# Fitting an antibody to a helix and its neighbouring loops

A phenylalanine just past the end of a helix marks this site, presenting an aromatic ring beside acidic and polar side chains. It belongs to the target, a helix-turn-helix transcriptional regulator from Comamonadaceae.

Target sequence: MQATQQDRQQPVRLEDVRQVGARIGRSKSWIHAAIKRGEFPAALRLSTRCTRWKSTDVDQWIEAQFSGMEAK

Starting antibody Fv: VH: DVQLVESGGGLVQPGGSRKLSCAASGFTFGSSPMHWVRQAPEMGLEWVAYIRSYGNKTYYGDTVKGRFTISRDNPKNTLFLQMTSLRSEDTAMYYCARVEKDESIMIYAMAYWGQGTSVTVSS VL: NIMLTQSPSSLAVSAGERVTMSCKSTQSLLNRNLLQNLLAWYQQKPGQSPKLLIYWASTRYSGVPDRFTGSGSGTDFTLTINSVQPEDLAVYYCHQLARGSTFGGGTKLEIK

Backbone model:
Amino acid sequence: MQATQQDRQQPVRLEDVRQVGARIGRSKSWIHAAIKRGEFPAALRLSTRCTRWKSTDVDQWIEAQFSGMEAK
Amino acid sequence: DVQLVESGGGLVQPGGSRKLSCAASGFTFGSSPMHWVRQAPEMGLEWVAYIRSYGNKTYYGDTVKGRFTISRDNPKNTLFLQMTSLRSEDTAMYYCARVEKDESIMIYAMAYWGQGTSVTVSS
Amino acid sequence: NIMLTQSPSSLAVSAGERVTMSCKSTQSLLNRNLLQNLLAWYQQKPGQSPKLLIYWASTRYSGVPDRFTGSGSGTDFTLTINSVQPEDLAVYYCHQLARGSTFGGGTKLEIK
């Protein structure tokens, strides 16, 4: 098996705000505003000038965009 | 080539149980959300259930909620639908369907469908 | 719960004619985070599984002939086939994924 993660088949990456913006079609300023509103995952702060997102957290946000269905 | 192959259908008595399987190949299964959709004879399509790519969230149509459970085994590239308390109105062709999600873009649509497996609930 | 109403329920046309069918939603299908209407169109030919034609209301899926055009936004959506071919005999379904998941009742297209 190429990945050992039981619920995932892609490696987890750490993405910066430009990479995240490219993935979701949104600007850096939109992303930061959405975090303030609680509508986008908070970044991991690796240092005072190094913030990243797990690729898997961005995946979950993407997959949640038709939320409104009741999870069991 | 993307392939989805459903199995496990057949004749079941009312009140019975049945577990459907969907074997997936030709794509990274663990990166794709999946649906079950059914179609009663000579009827339209009815959405049944949805599961996120990591298996951590599941969603159900009102007509099956509480009776059906969608699950996945990502290491084995297999999707499941556990059906219980089956009724005659559950008689249908059951399709598994893949939501296409490329690296950056999820299209929020079912791009690939299996051929279906037939479930008949009858005395 | 969002309901999708498709019209007409069926129609018959000659090959080469232009066909228009409607899908109307009880609520807007616009997702504000994605700036996309989460509506798709599917084609189901007799005896076959459904096939994706259009997603995001107007984006043609890969391999779909350009005679298929999706349009509309919010609550009103249209699928147009500009020059119907004999192989287009099918039932066409709209589907929304903006709030829950719902199929329309379908439009059956017959070719005279």

The structures and binding effects here are a model's predictions, not measurements.

HC and LC mark the binder's heavy and light chains, and residues without either label belong to the target. Numbering runs sequentially along each chain. Each trial modifies the parent sequence, meaning the best design so far.

## Around Glu63 and Phe66

Problem 1. Do HC p.Ser53Glu, LC p.Leu38Met and LC p.Leu97Phe improve affinity?

Solution. No, predicted affinity is poorer. In the parent sequence, HC Ser53 hydrogen-bonds to Glu63, LC Leu38 grazes Gln65 and LC Leu97 rests against Phe66. The variant cannot be placed reliably, so its contacts are unknown, though repulsion between HC Glu53 and the target's Glu63 is plausible.

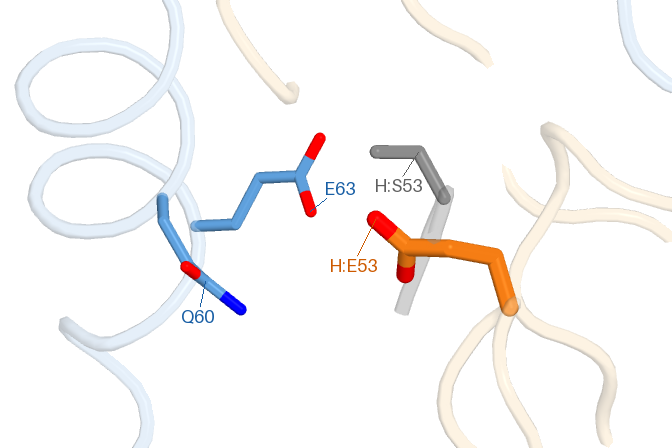
HC p.Ser53Glu near Gln60 and Glu63, with the old side chain gray, the new one orange and target residues blue. The close-ups each come from a single predicted structure, whose polar contacts are dashed; the text follows the consensus of the predictions, so the two can differ.

Problem 2. Do LC p.Leu38Phe and LC p.Leu97Ala disrupt association with the target?

Solution. No, predicted association is greatly promoted, and this becomes the parent sequence. LC Phe38 lies against Gln65 and Phe66, where leucine only brushed Gln65. LC Ala97 exchanges Phe66 packing for a backbone hydrogen bond with Ser67. The binder shifts, losing some contacts with the target's tail. The smaller side chain may make room for the new ring, but neither mutation is tested alone.

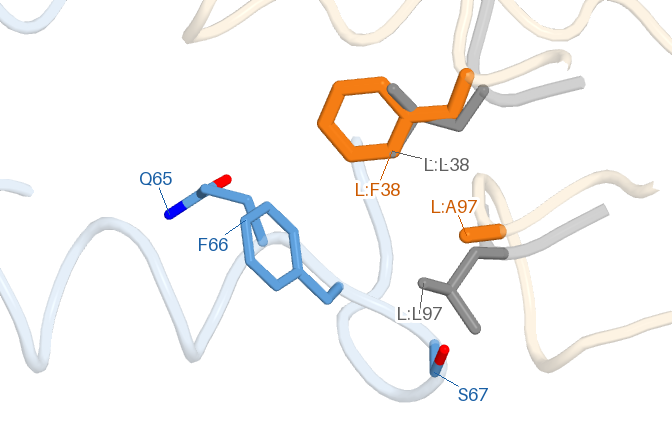
LC p.Leu97Ala and LC p.Leu38Phe with Gln65, Phe66 and Ser67.

## The Gln60 and Arg26 flanks

Problem 3. Suppose HC p.Gly30Asp and HC p.Tyr54Gly are introduced. What happens to binding?

Solution. It is predicted to weaken. HC Gly30 grazes Gln9 and HC Tyr54 leans on Gln60, but neither replacement holds a contact. The pose moves, and HC Ser53 loses its hydrogen bond to Gln60. Removing the ring probably costs useful packing.

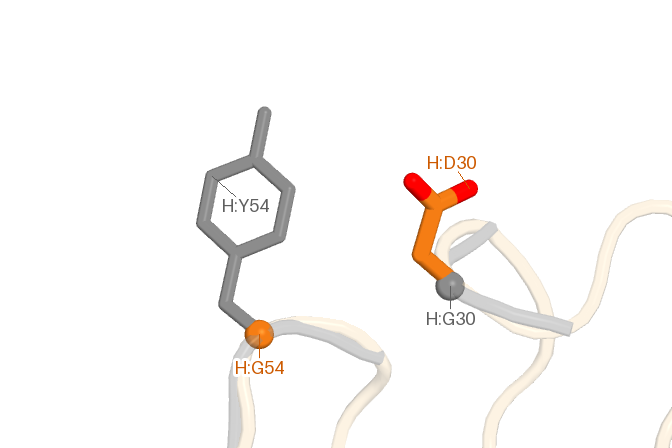
HC p.Tyr54Gly and HC p.Gly30Asp, with the old binder overlaid on the new pose and no target residue close enough to draw.

Problem 4. Gain, loss or no change from LC p.Asn33Arg with LC p.Leu35Ile?

Solution. A large predicted loss. LC Arg33 retains packing against Trp61 and Gln65 but lacks asparagine's hydrogen bonds to Arg26 and Gln65. LC Ile35 scarcely reaches Arg26, where leucine fitted closely. This CDR-L1 stretch seems to depend on side-chain shape, and added positive charge near Arg26 may also hurt.

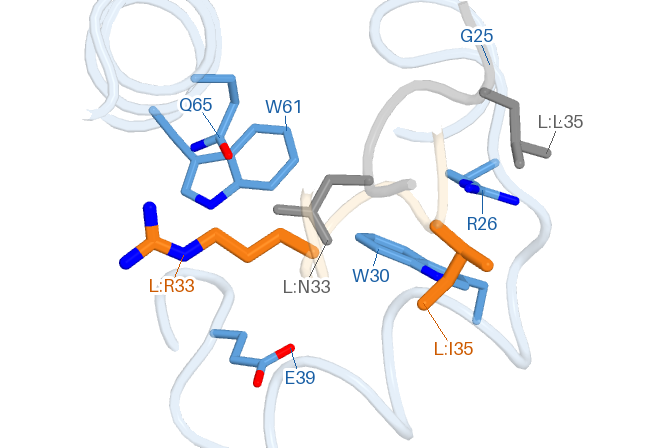
LC p.Asn33Arg and LC p.Leu35Ile near Arg26, Trp61 and Gln65.

Problem 5. Would you expect HC p.Gly30Asn and HC p.Ser53Asp to hold the target more firmly?

Solution. No, far less firmly in the prediction. HC Gly30 only skims Gln9, while HC Ser53 hydrogen-bonds to Gln60 and Glu63. No dependable pose emerges for the variant. As in trial 1, an acid replaces a hydroxyl beside Glu63, suggesting charge repulsion.

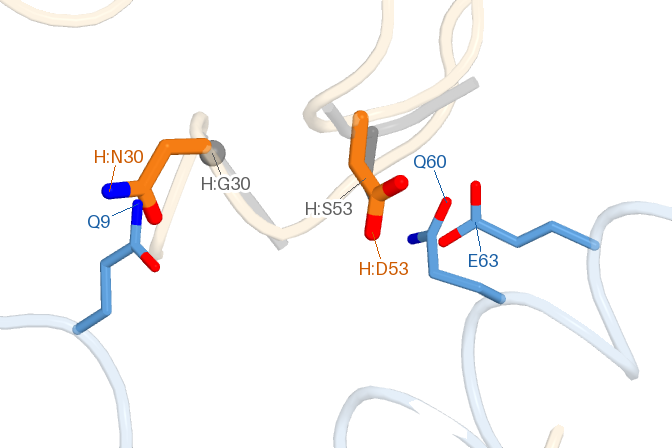
HC p.Ser53Asp and HC p.Gly30Asn overlaid on the earlier pose, with Gln9, Gln60 and Glu63.

Problem 6. Is the variant with LC p.Arg32Ile and LC p.Arg99Tyr a stronger binder?

Solution. No, it is modelled as weaker. LC Ile32 preserves the backbone hydrogen bond to Arg26, and LC Tyr99 swaps a glancing contact with Ser67 for one with Met69. Heavy-chain contacts with Asp59 and Gln60 lapse, but the local changes do not explain the result.

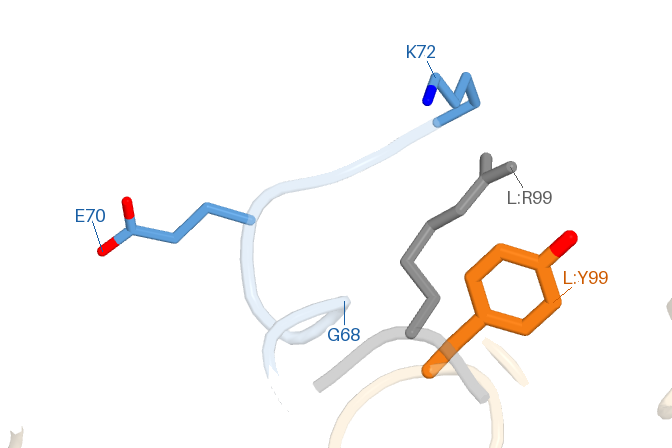
LC p.Arg99Tyr with Gly68, Glu70 and Lys72.

Problem 7. Do HC p.Pro33Gly and LC p.Leu35Trp give better affinity than the parent sequence has?

Solution. No, computed affinity is poorer. HC Pro33 sits against Glu63 and LC Leu35 against Arg26, and both contacts fade on replacement. Glycine may be too small and tryptophan too bulky. The shifted binder finds new hydrogen bonds to Glu63 and Ser67, apparently without compensating.

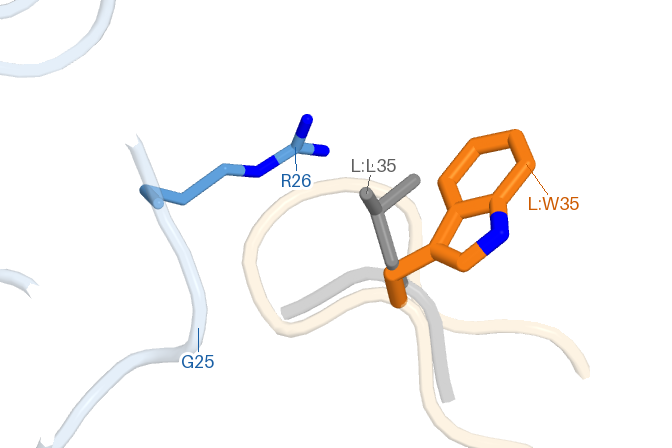
LC p.Leu35Trp beside Gly25 and Arg26.

## The helix face and the turn beyond it

Problem 8. Is association disturbed by HC p.Ile105Val, HC p.Met106Tyr and HC p.Tyr108Phe?

Solution. No, modelled association improves, and all three enter the parent sequence. HC Val105 reaches Arg23, where isoleucine had no stable contact. HC Tyr106 gives up methionine's contacts with Asp59 and Phe66, keeps Ile62 and Glu63, and hydrogen-bonds to Glu63. HC Phe108 extends its packing from Phe66 to Ile62 and Gln65 as the pose adjusts. Shedding the hydroxyl may suit that largely nonpolar patch, though the credit cannot be divided.

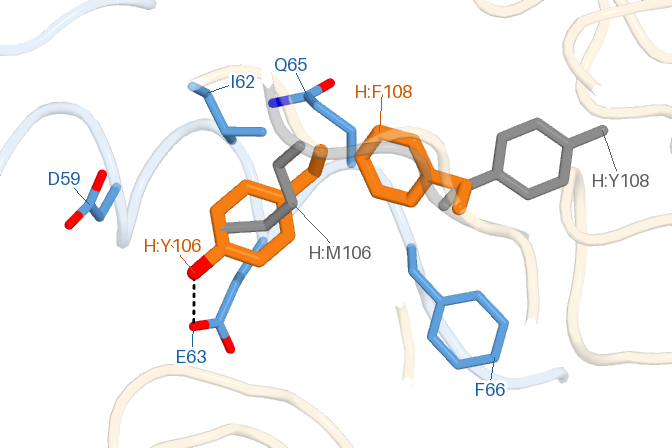
HC p.Met106Tyr and HC p.Tyr108Phe with Asp59, Ile62, Glu63, Gln65 and Phe66.

Problem 9. Suppose the binder carries HC p.Ser53Thr and HC p.Asp102Ile. How does binding respond?

Solution. Little change is predicted, and the parent sequence stays. HC Thr53 keeps serine's hydrogen bonds to Glu63, presumably because it retains a hydroxyl, and adds packing there. HC residue 102 has no lasting target contact either way.

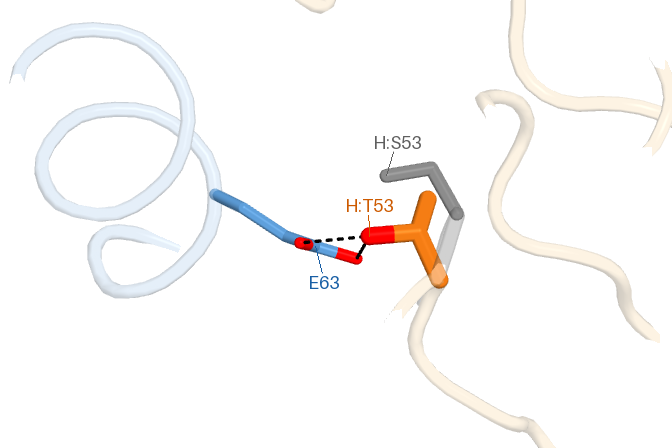
HC p.Ser53Thr beside Glu63.

Problem 10. Gain, loss or no change from LC p.Leu35Tyr with LC p.Gly100Ala?

Solution. A large computed loss. LC Tyr35 loses most of leucine's contact with Arg26, LC Ala100 loses glycine's backbone hydrogen bond with Ser67, and the binder shifts. Glycine may permit a CDR-L3 conformation that a methyl group hinders.

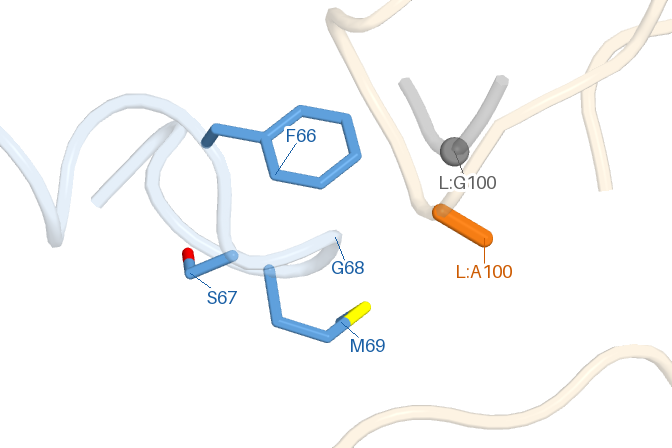
LC p.Gly100Ala with Phe66, Ser67, Gly68 and Met69.

Problem 11. Do you think HC p.Phe108Tyr, LC p.Ala97Arg and LC p.Arg99Gly leave the target more firmly bound?

Solution. No, the predicted hold is much weaker. HC Tyr108 keeps Phe66 but loses Ile62 and Gln65, mirroring trial 8. LC Arg97 still meets Phe66 and adds a hydrogen bond to its backbone, yet HC Tyr50 and HC Tyr59 both lose that residue, perhaps through crowding. LC residue 99 remains peripheral.

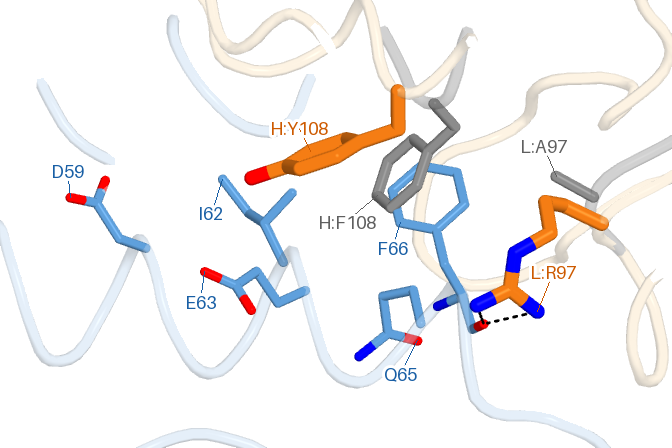
HC p.Phe108Tyr and LC p.Ala97Arg near Ile62, Gln65 and Phe66.

## The heavy-chain rim

Problem 12. Do HC p.Ser31Asn and HC p.Ser104Glu make a stronger binder?

Solution. No, it is predicted to bind about as well, and neither is kept. HC Glu104 retains serine's Arg23 contacts and forms a salt bridge with Arg13, but nearby Asp59 may repel it enough to cancel the benefit. HC Asn31 adds only a faint touch on Gln10.

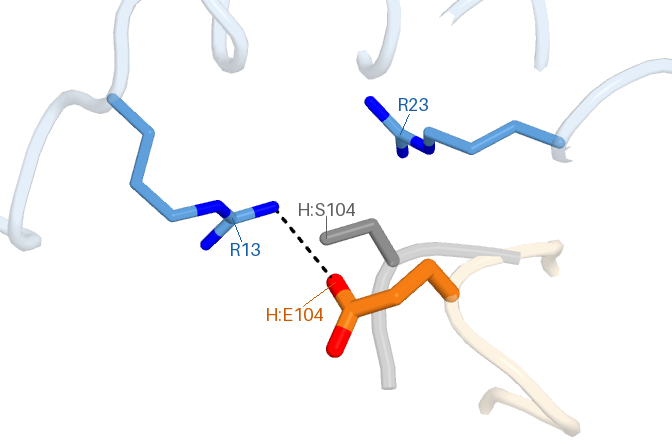
HC p.Ser104Glu with Arg13 and Arg23.

Problem 13. Does affinity improve with HC p.Phe27Ala and HC p.Arg52Trp?

Solution. No, predicted affinity falls. HC Trp52 covers Gln60 and Glu63 as well as arginine's partner Ala64, while HC Ala27 loses a marginal contact with Gln6. Contacts elsewhere are both gained and lost, leaving no clear explanation. HC Phe27 may help support CDR-H1 from within.

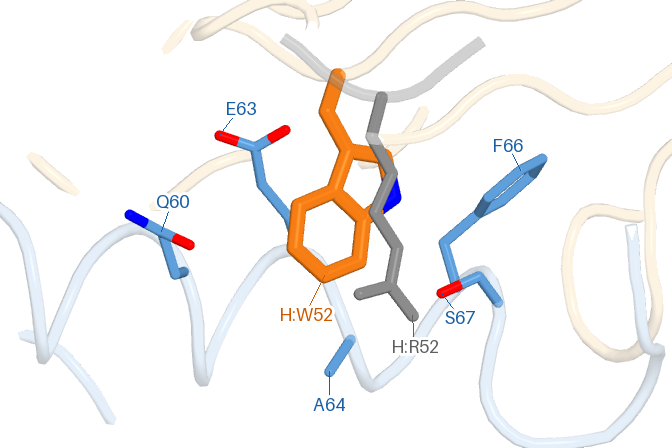
HC p.Arg52Trp near Gln60, Glu63 and Ala64.

Problem 14. Do HC p.Asp102Ile and HC p.Ser104Arg impair binding?

Solution. No, predicted binding improves, and both join the parent sequence. HC Arg104 keeps serine's Arg23 contacts, lies along Arg13 and forms a salt bridge with Glu15, which may outweigh the nearby positive charges. HC Ile102 still makes no steady contact and also appears in the neutral trial 9, so arginine is the likelier contributor, although it is not tested alone.

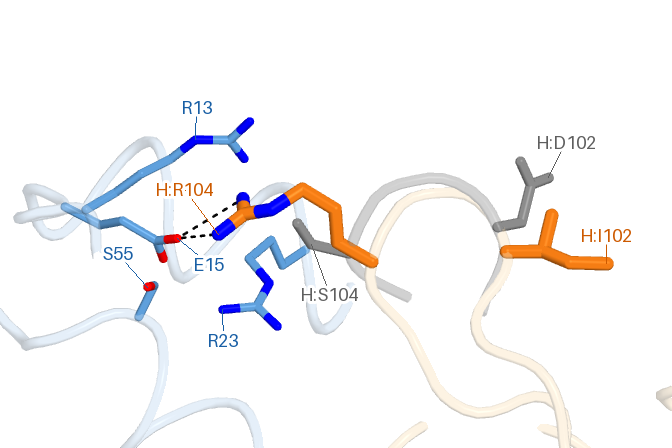
HC p.Ser104Arg and HC p.Asp102Ile with Arg13, Glu15, Arg23 and Ser55.

Problem 15. Suppose HC p.Tyr50Val and HC p.Tyr59Thr are introduced. What becomes of binding?

Solution. It is expected to weaken. HC Val50 still contacts Phe66, but HC Thr59 reaches only Gly68, whereas tyrosine also spans Phe66 and Ser67. The smaller side chains probably cover this turn less fully.

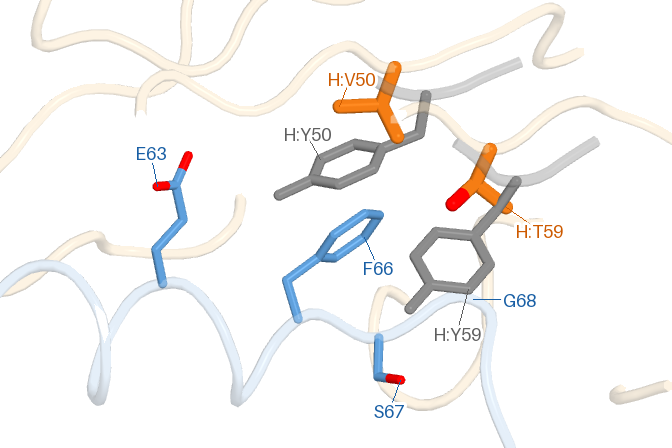
HC p.Tyr59Thr and HC p.Tyr50Val with Glu63, Phe66, Ser67 and Gly68.

## The whole interface

The best design comes from trial 14 and combines the mutations of trials 2, 8 and 14. It is predicted to bind far better than the start, with a confidently modelled interface.

Final sequence: VH: DVQLVESGGGLVQPGGSRKLSCAASGFTFGSSPMHWVRQAPEMGLEWVAYIRSYGNKTYYGDTVKGRFTISRDNPKNTLFLQMTSLRSEDTAMYYCARVEKIERVYIFAMAYWGQGTSVTVSS VL: NIMLTQSPSSLAVSAGERVTMSCKSTQSLLNRNLLQNFLAWYQQKPGQSPKLLIYWASTRYSGVPDRFTGSGSGTDFTLTINSVQPEDLAVYYCHQAARGSTFGGGTKLEIK

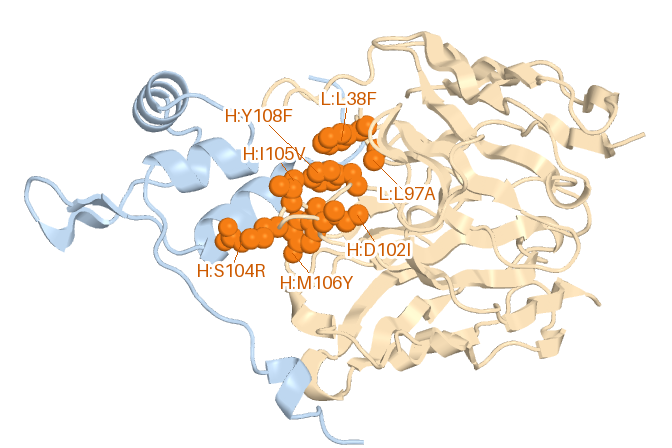
The final complex, with the target pale blue, the binder pale orange and side chains that differ from the start as orange spheres.

The predictions favor aromatic cover for Ile62, Gln65 and Phe66, supplied by HC Tyr50, HC Tyr59, HC Tyr106, HC Phe108 and LC Phe38. They favor small residues at LC 97 and LC 100, beside Phe66 and Ser67. Among polar contacts, they favor a small hydroxyl side chain at HC 53 facing Glu63, LC Asn33 bridging Arg26 and Gln65, and a long basic side chain at HC 104 reaching Glu15.

They disfavor acids at HC 53, bulk at LC 97, removal of the CDR-H2 tyrosines and replacement of LC Leu35 against Arg26. Because every trial combines mutations, each of these single-position preferences remains an inference.